# A minibinder on the strand edges of a Streptomyces regulatory domain

The binder covered a patch of short strands and adjoining loops, where exposed backbone and hydrophobic side chains lay among a few charges. This surface belonged to a carboxypeptidase-like regulatory domain-containing protein from Streptomyces, and the sequence used may represent just one domain.

Target sequence: MSADGGGGRAYRITGTVLDAHGDPVPGVAVAIADGPGPFPDIAALTGADGRFSLSVSTEGVYTVQGTAADGRSARASVEVSAGGTPPASAELRLG

Starting minibinder, 88 residues: SDYSTQEVDFPDEDDGYVTVTAYDDGTVTVRISDDDDEDGSVTINKATDNGDPSNYPPNNVYYDVDTRIITVTFVKDGETYTFQFLLL

Here is the predicted structure of the unmutated complex.
């Protein structure tokens, strides 16, 4: 049983959380809601520009979920691949 | 699994990142890494600690036990970066 959560070679999922008007939403807790392998019990909060960055250890399709303090939430599917494509990214729209 | 880890890249850095590792015993380690090897780390107890437990310049890491939010502030080249993580 190999448990290697000590860092190293991670894949990145980046993106932006926007409201219905297209404005960035800060303070949104963004985490992996579904996908292959284990994933962290830690959410990253969006900054003033609405951006987030997450790390996962395994290729595959992930569901990224953002949850705002007022309870609004959104999900997006993101494919993570080592095969030379640009880093995986997602846009989450609240509202 | 006895821990989980999250990393966030600095916006303008290829190699800069913040790593948060949460362990089953309730400790959390925050590591700040820059591509110039200016590593720093702090360990907190997520159930009992509150304040600014940093072993790097004071005010780099702040943890609020009531909200479970870690705030990391880092200044590089006159720019201030703030990263926040929620312990689920």
């Amino acid at each position: 049983m190999s448990a290697d959560g000590g860092g190293g070679r991670a894949y990145r999922i980046t993106g932006t959380v926007l409201d219905a008007h297209g404005d960035p939403v800060p303070g949104v807790a963004v985490a992996i809601a579904d996908g292959p392998g284990p994933f962290p019990d830690i959410a990253a909060l969006t900054g003033a520009d609405g951006r987030f960055s997450l790390s996962v250890s395994t290729e595959g399709v992930y569901t990224v979920q953002g949850t705002a303090a007022d309870g609004r939430s959104a999900r997006a599917s993101v494919e993570v691949s080592a095969g030379g494509t640009p880093p995986a990214s997602a846009e989450l729209r609240l509202g | 699994s006895d821990y989980s880890t999250q990393e966030v890249d600095f916006p303008d850095e290829d190699d800069g990142y913040v790593t948060v590792t949460a362990y089953d015993d309730g400790t959390v380690t925050v590591r700040i890494s820059d591509d110039d090897d200016e590593d720093g780390s702090v360990t907190i107890n997520k159930a009992t600690d509150n304040g600014d437990p940093s072993n790097y310049p004071p005010n780099n890491v702040y943890y609020d036990v009531d909200t479970r939010i870690i705030t990391v502030t880092f200044v590089k080249d006159g720019e201030t970066y703030t990263f926040q993580f929620l312990l689920l």

All structures and verdicts on binding here were predictions, untested by experiment.

At the start, binder Q84 and L86 on strand 7, with the terminal L88, paired backbone to backbone with target L45, A43 and D41. Binder Q6, V20, F85 and L87 gathered around target I42, while strand 1 also reached target P40, S55 and R12. Each mutant was made from, and compared with, the best design so far, called the parent sequence.

## Strand 7 along the target's edge

L to W at position 86 and L to E at position 87 made a poorer predicted binder. Binder W86 kept the backbone bond to target A43 and leaned on that residue, but binder L88 lost its own packing there. Binder L87 had rested on target I42, whereas E87 only grazed target D41. Trading a hydrophobic contact for a carboxylate beside an aspartate was a plausible cost, though the tryptophan may have contributed.

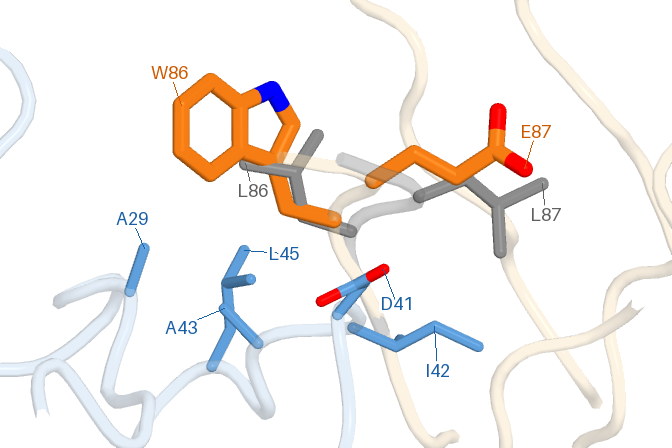
L to W at position 86 and L to E at position 87, with old side chains gray, new ones orange, and target residues including D41, I42 and A43 blue. In every panel, a dashed line is a polar contact in that particular model; the text follows the consensus of the predictions, so the two can differ.

With F to T at position 85 and L to A at position 87, the mutant was far inferior by the score. Both original side chains had lain against target I42, and their small replacements offered much less hydrophobic surface. The binder could no longer be placed reliably, so its new contacts were unknown.

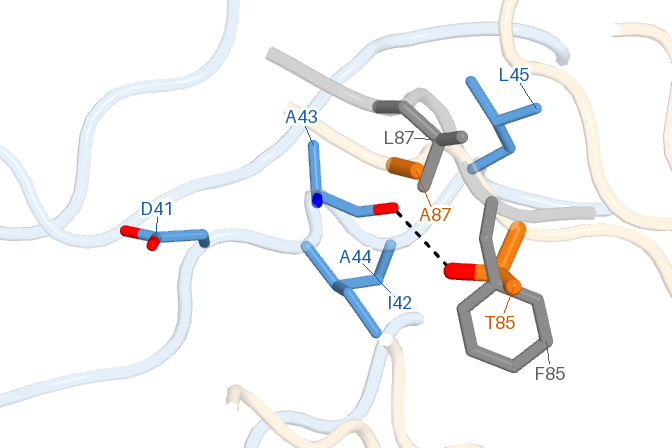
F to T at position 85 and L to A at position 87, beside target D41 through L45.

## The sheet around target I42

P to L at position 11 and A to L at position 22 gave a better predicted binder, which became the parent sequence. On binder strand 2, A22 had scarcely reached target I42, and the longer leucine settled against it. Fuller burial of the isoleucine seemed the likely gain. Loop position 11 made no lasting contact in either form, but an indirect contribution could not be excluded.

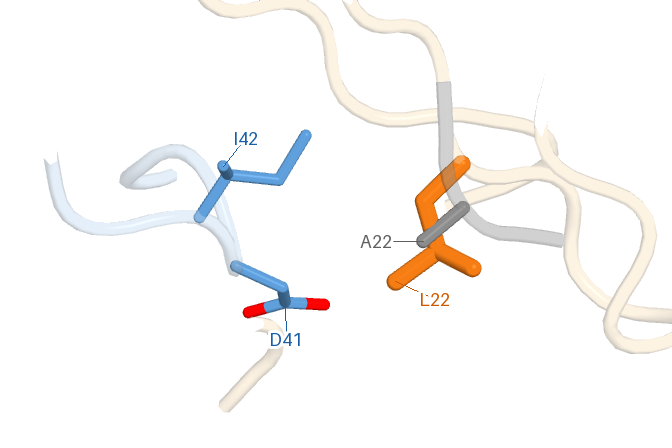
A to L at position 22, with target D41 and I42.

Substituting S to R at position 4 and A to D at position 47 left the score about level, and the parent sequence stayed. Binder S4 had touched target P40, D41 and I42 and hydrogen-bonded to the D41 backbone. Arginine exchanged that bond and the I42 contact for a salt bridge to D41, while binder D14 gained one to target R12. These changes may have cancelled out. Loop position 47 stayed off the target.

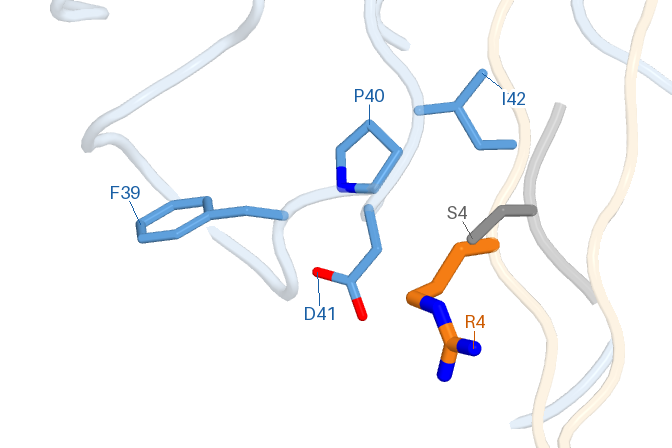
S to R at position 4, near target P40, D41 and I42.

The mutant carrying F to I at position 85 and L to K at position 86 was inferior by the score. Binder I85 still met target I42, and K86 kept the backbone bond to target A43. However, binder L87 lost its packing on I42 and binder Q6 its bond to the I42 backbone. Despite new contacts with target S53 and L45, the enclosure of I42 appeared to have loosened.

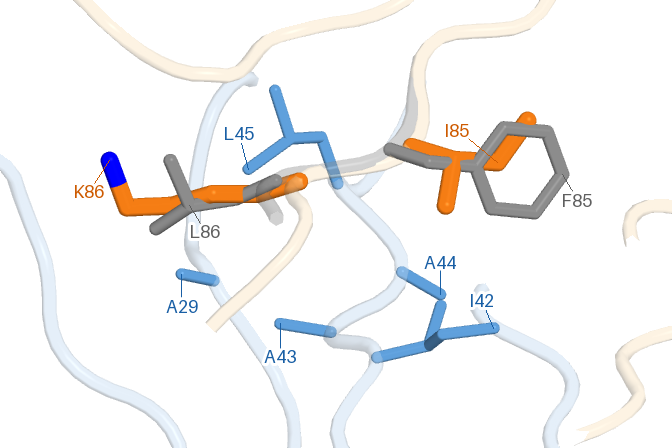
F to I at position 85 and L to K at position 86, with target I42, A43 and L45.

Q to L at position 6, L to Y at position 22 and F to Y at position 85 together produced a poorer predicted binder. Binder L6 still lay on target I42 and L54 but could not make glutamine's hydrogen bonds to the target backbone. Both tyrosines kept contact with I42, Y22 also reaching target D41 and Y85 target A44, while binder S4 lost its hold on D41. The added bulk and hydroxyls may have suited this hydrophobic cluster poorly.

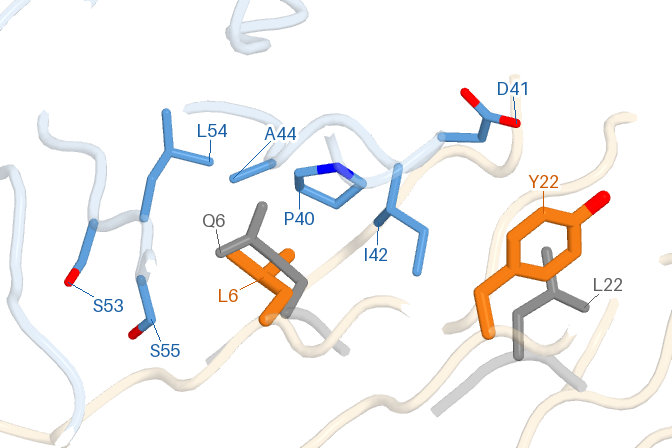
Q to L at position 6 and L to Y at position 22, among target D41, I42, L54 and S55.

## The rim near target R12

E to W at position 13 with Y to H at position 17 made little difference to the score and was not kept. Binder E13, in a loop, had formed a salt bridge with target R12, and tryptophan found no steady partner. Position 17 on strand 2 had none before or after. The bridge seemed dispensable, as exposed ion pairs often are.

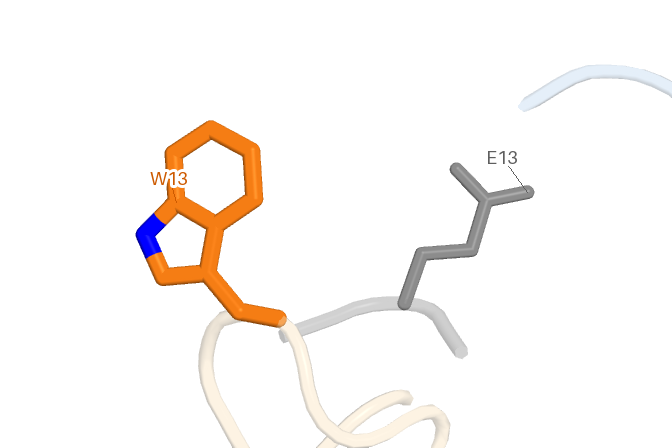
E to W at position 13, with the old binder laid onto the new pose and no target residue near enough to draw.

## Strands 1 and 7 at the paired edges

Q to L at position 84 and F to L at position 85 yielded a far poorer predicted binder. Binder L84 preserved the backbone bond and packing with target L45, but L85 lay on target A44, where phenylalanine had covered I42. The binder shifted, and its S4 and Q6 lost bonds to the backbone of target D41 and I42. Hydrophobicity alone was apparently not enough here.

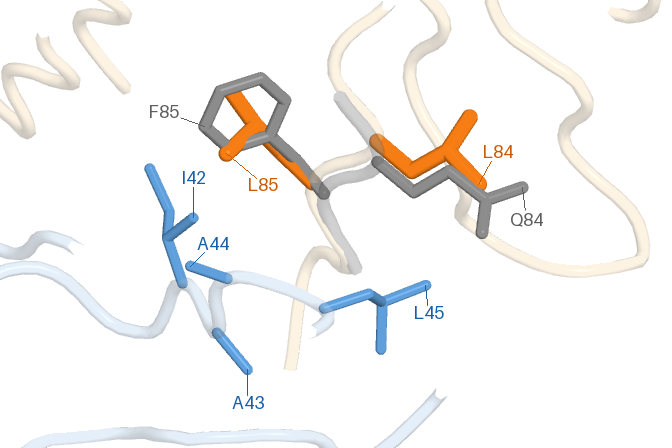
Q to L at position 84 and F to L at position 85, against target I42 through L45.

After S to H at position 4 and Q to H at position 6, the design was inferior by the score. Binder H4 lay along target P38, F39 and P40, bonding to the backbone of F39 instead of D41. Binder H6 still touched target I42 and L54 but lacked glutamine's bonds to the I42 and S55 backbone. The rigid rings probably could not reproduce the original hydrogen-bond geometry.

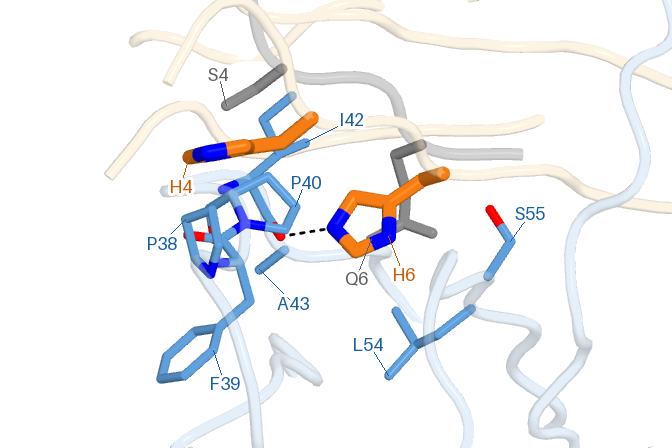
S to H at position 4 and Q to H at position 6, with target F39, P40, I42 and L54.

L to Q at position 86, L to K at position 87 and L to N at position 88 left the mutant far inferior by the score. Backbone pairing survived, and binder K87 and N88 added polar bonds to target D41. Yet binder positions 87 and 20 came off target I42, position 88 off target A43, and S4 off target P40. The polar gains seemingly could not repay the lost nonpolar packing.

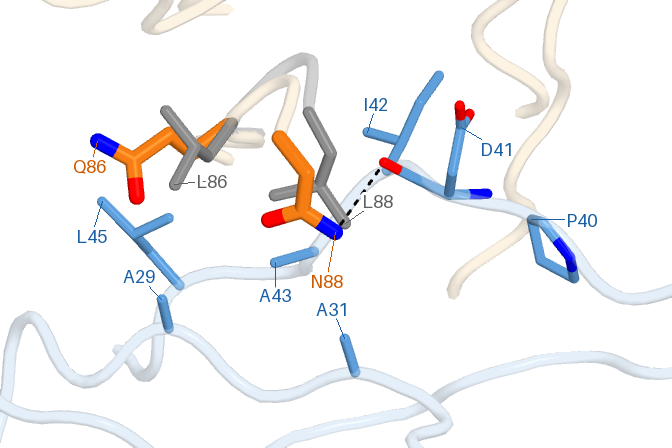
L to Q at position 86 and L to N at position 88, beside target D41, I42 and A43.

Q to L at position 6, E to D at position 13 and Q to E at position 84 gave a comparable predicted binder, so the parent sequence stood. Binder L6 gave up its hydrogen bonds but spread its packing from target I42 and L54 onto P40 and A44, perhaps in compensation. Binder D13 lost the bridge to target R12, and E84 held target L45 as glutamine had.

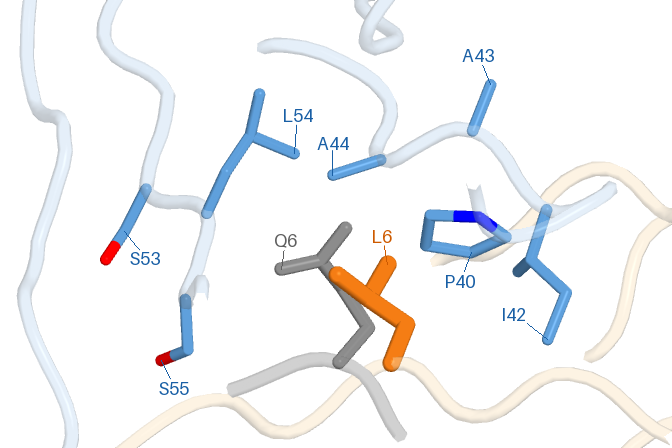
Q to L at position 6, among target P40, I42, A44 and L54.

Y to R at position 3 and V to F at position 8 resulted in a poorer predicted binder. Position 3 made no stable contact either way. Binder V8 had rested on target S53, while phenylalanine met S55, and binder Q6 lost its packing on target L54 and its bond to I42. The larger ring may have unseated this stretch of strand 1.

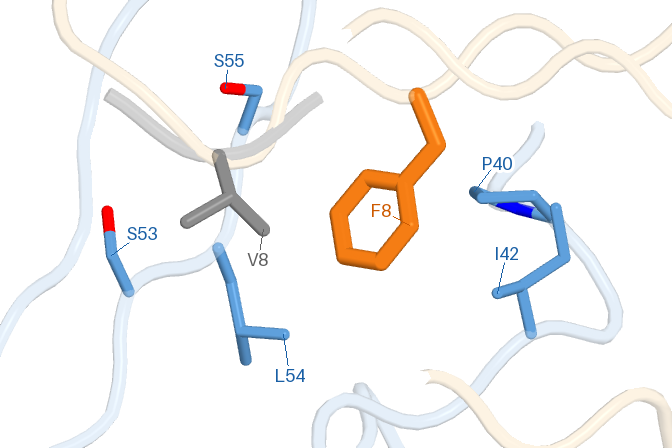
V to F at position 8, with the old binder laid onto the new pose near target S53, L54 and S55.

## The charged rim and the central sheet

D to A at position 9, D to V at position 39 and L to K at position 86 proved superior by the score, and this mutant became the parent sequence. Binder A9 gave up the salt bridge to target R12, position 39 on strand 4 remained out of contact, and K86 kept the backbone bond to target A43. These local contacts did not explain the gain. Elsewhere, binder Y17 acquired a hydrogen bond to target R9 and binder I69 met target L45, which may have helped, although no single substitution could be credited.

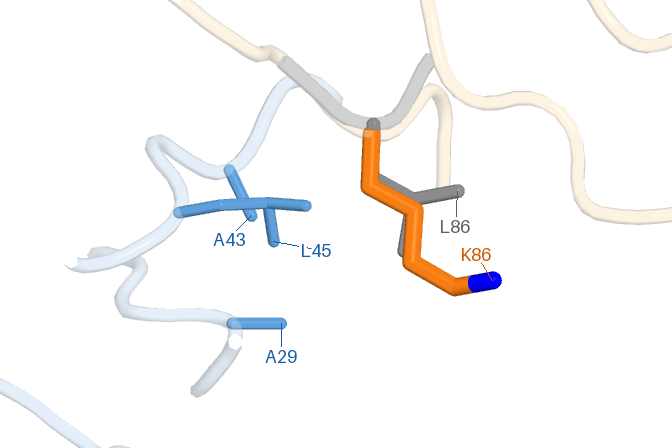
L to K at position 86, with target A29, A43 and L45.

Combining D to P at position 14, Q to R at position 84 and F to I at position 85 made a poorer predicted binder. Binder R84 and I85 retained the contacts with target L45 and I42, and loop position 14 lost only a glancing touch on target R9. The binder moved, however, breaking the bonds from its E7 and Y17 to target R9 and from its S4 to target D41, which probably mattered more.

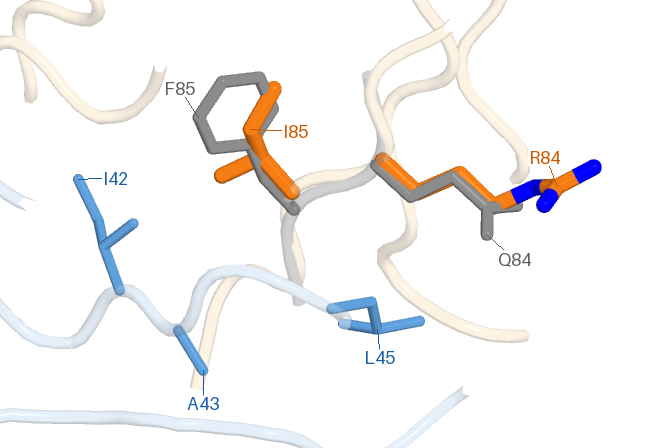
Q to R at position 84 and F to I at position 85, by target I42, A43 and L45.

S to R at position 4 paired with F to I at position 85 was inferior by the score. Binder R4 merely brushed target A3 and P40, without serine's bond to target D41. Binder I85 still reached target I42, but in an altered pose binder L87 left I42 and E7 lost its backbone bond to target S55. Since arginine had been tolerated in an earlier parent sequence, suspicion fell more on the missing ring.

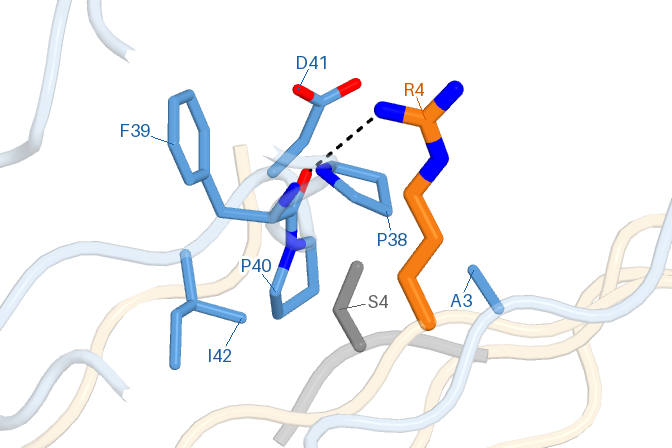
S to R at position 4, near target A3, P40 and D41.

With P to G at position 58 and F to I at position 85, the result was a poorer predicted binder. Loop position 58 had no steady contact in either form, and binder I85 only skimmed target I42 and A43. The binder slid, losing hydrogen bonds to target D41, S55 and R9. This suggested that phenylalanine helped seat the sheet, though glycine could also have loosened its loop.

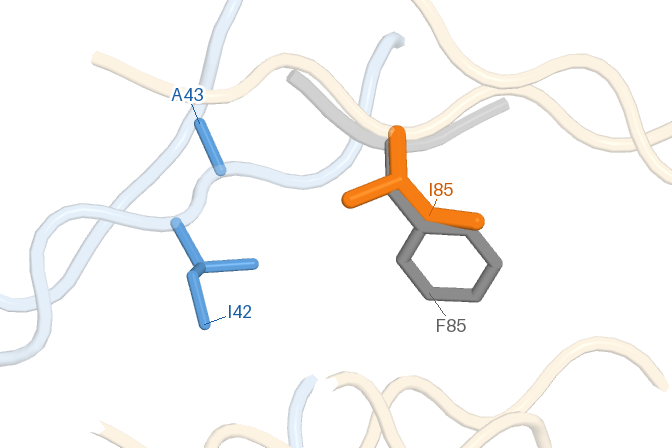
F to I at position 85, with target I42 and A43.

The mutant with S to R at position 4, K to L at position 46 and F to I at position 85 was far inferior by the score. Binder R4 lost serine's contacts with target P40 and D41, while I85 stayed on target I42. The pose changed, and binder E7 and Y17 lost their bonds to target R9. Loop position 46 was off the interface before and after, so the size of the drop was not fully explained.

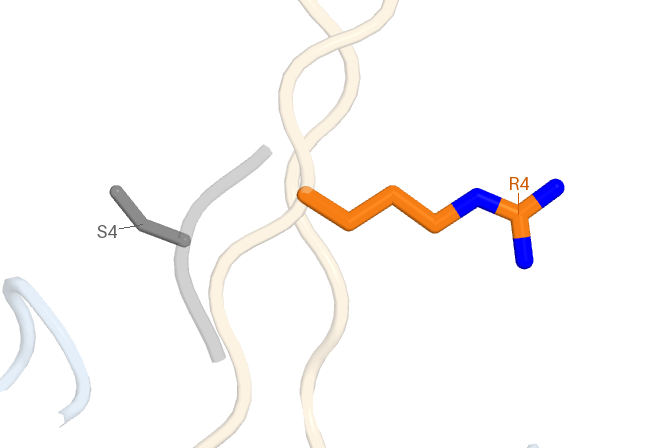
S to R at position 4, with the old binder laid onto the new pose and no target residue within drawing range.

T to L at position 5, K to Y at position 86 and L to R at position 88 gave a poorer predicted binder. Binder L5 packed against target I42 and A43, where threonine had made only faint contacts, and Y86 and R88 maintained the backbone pairing. But R88 lacked leucine's packing on I42 and A43, and the binder repositioned, its S4 and Q6 losing bonds to target D41 and S55. Those losses presumably outweighed the new packing.

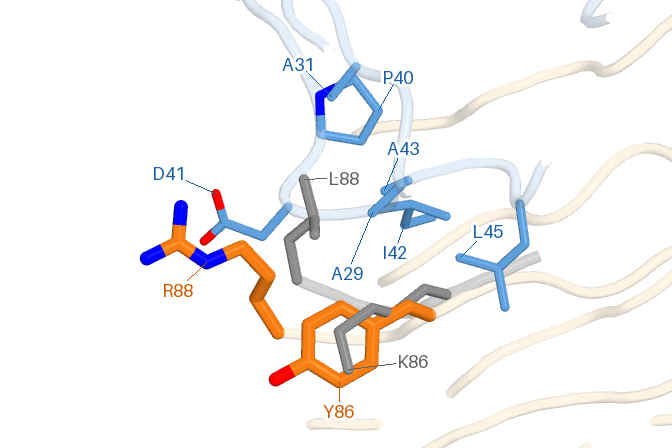
K to Y at position 86 and L to R at position 88, beside target D41, I42 and A43.

## The whole interface

The best design carried D to A at position 9, P to L at position 11, A to L at position 22, D to V at position 39 and L to K at position 86. It was a better predicted binder than the start, with an interface modelled at moderate confidence.

Final sequence: SDYSTQEVAFLDEDDGYVTVTLYDDGTVTVRISDDDDEVGSVTINKATDNGDPSNYPPNNVYYDVDTRIITVTFVKDGETYTFQFKLL

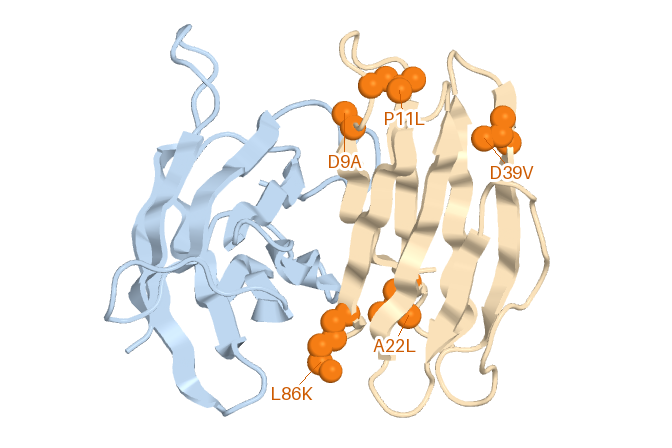
The final complex, with the target pale blue, the binder pale orange and side chains that differ from the start as orange spheres.

The predictions favored a binder that paired its backbone at positions 84, 86 and 88 with target L45, A43 and D41, and enclosed target I42 with hydrophobic V20, L22, F85, L87 and L88. Every mutant replacing F85, L87 or L88 fared worse, although none changed one alone. Positions 84 and 86 were more permissive, accepting glutamate and lysine respectively.

Around that core, the favored binder had a small hydrogen-bonding serine at position 4, glutamine or possibly leucine at position 6, and polar E7 and Y17 facing target R9. Salt bridges to target R12 appeared optional. The predictions argued against losing the phenyl ring at position 85, putting polar residues at 87 and 88, or adding rings at positions 4, 6 and 8 of strand 1.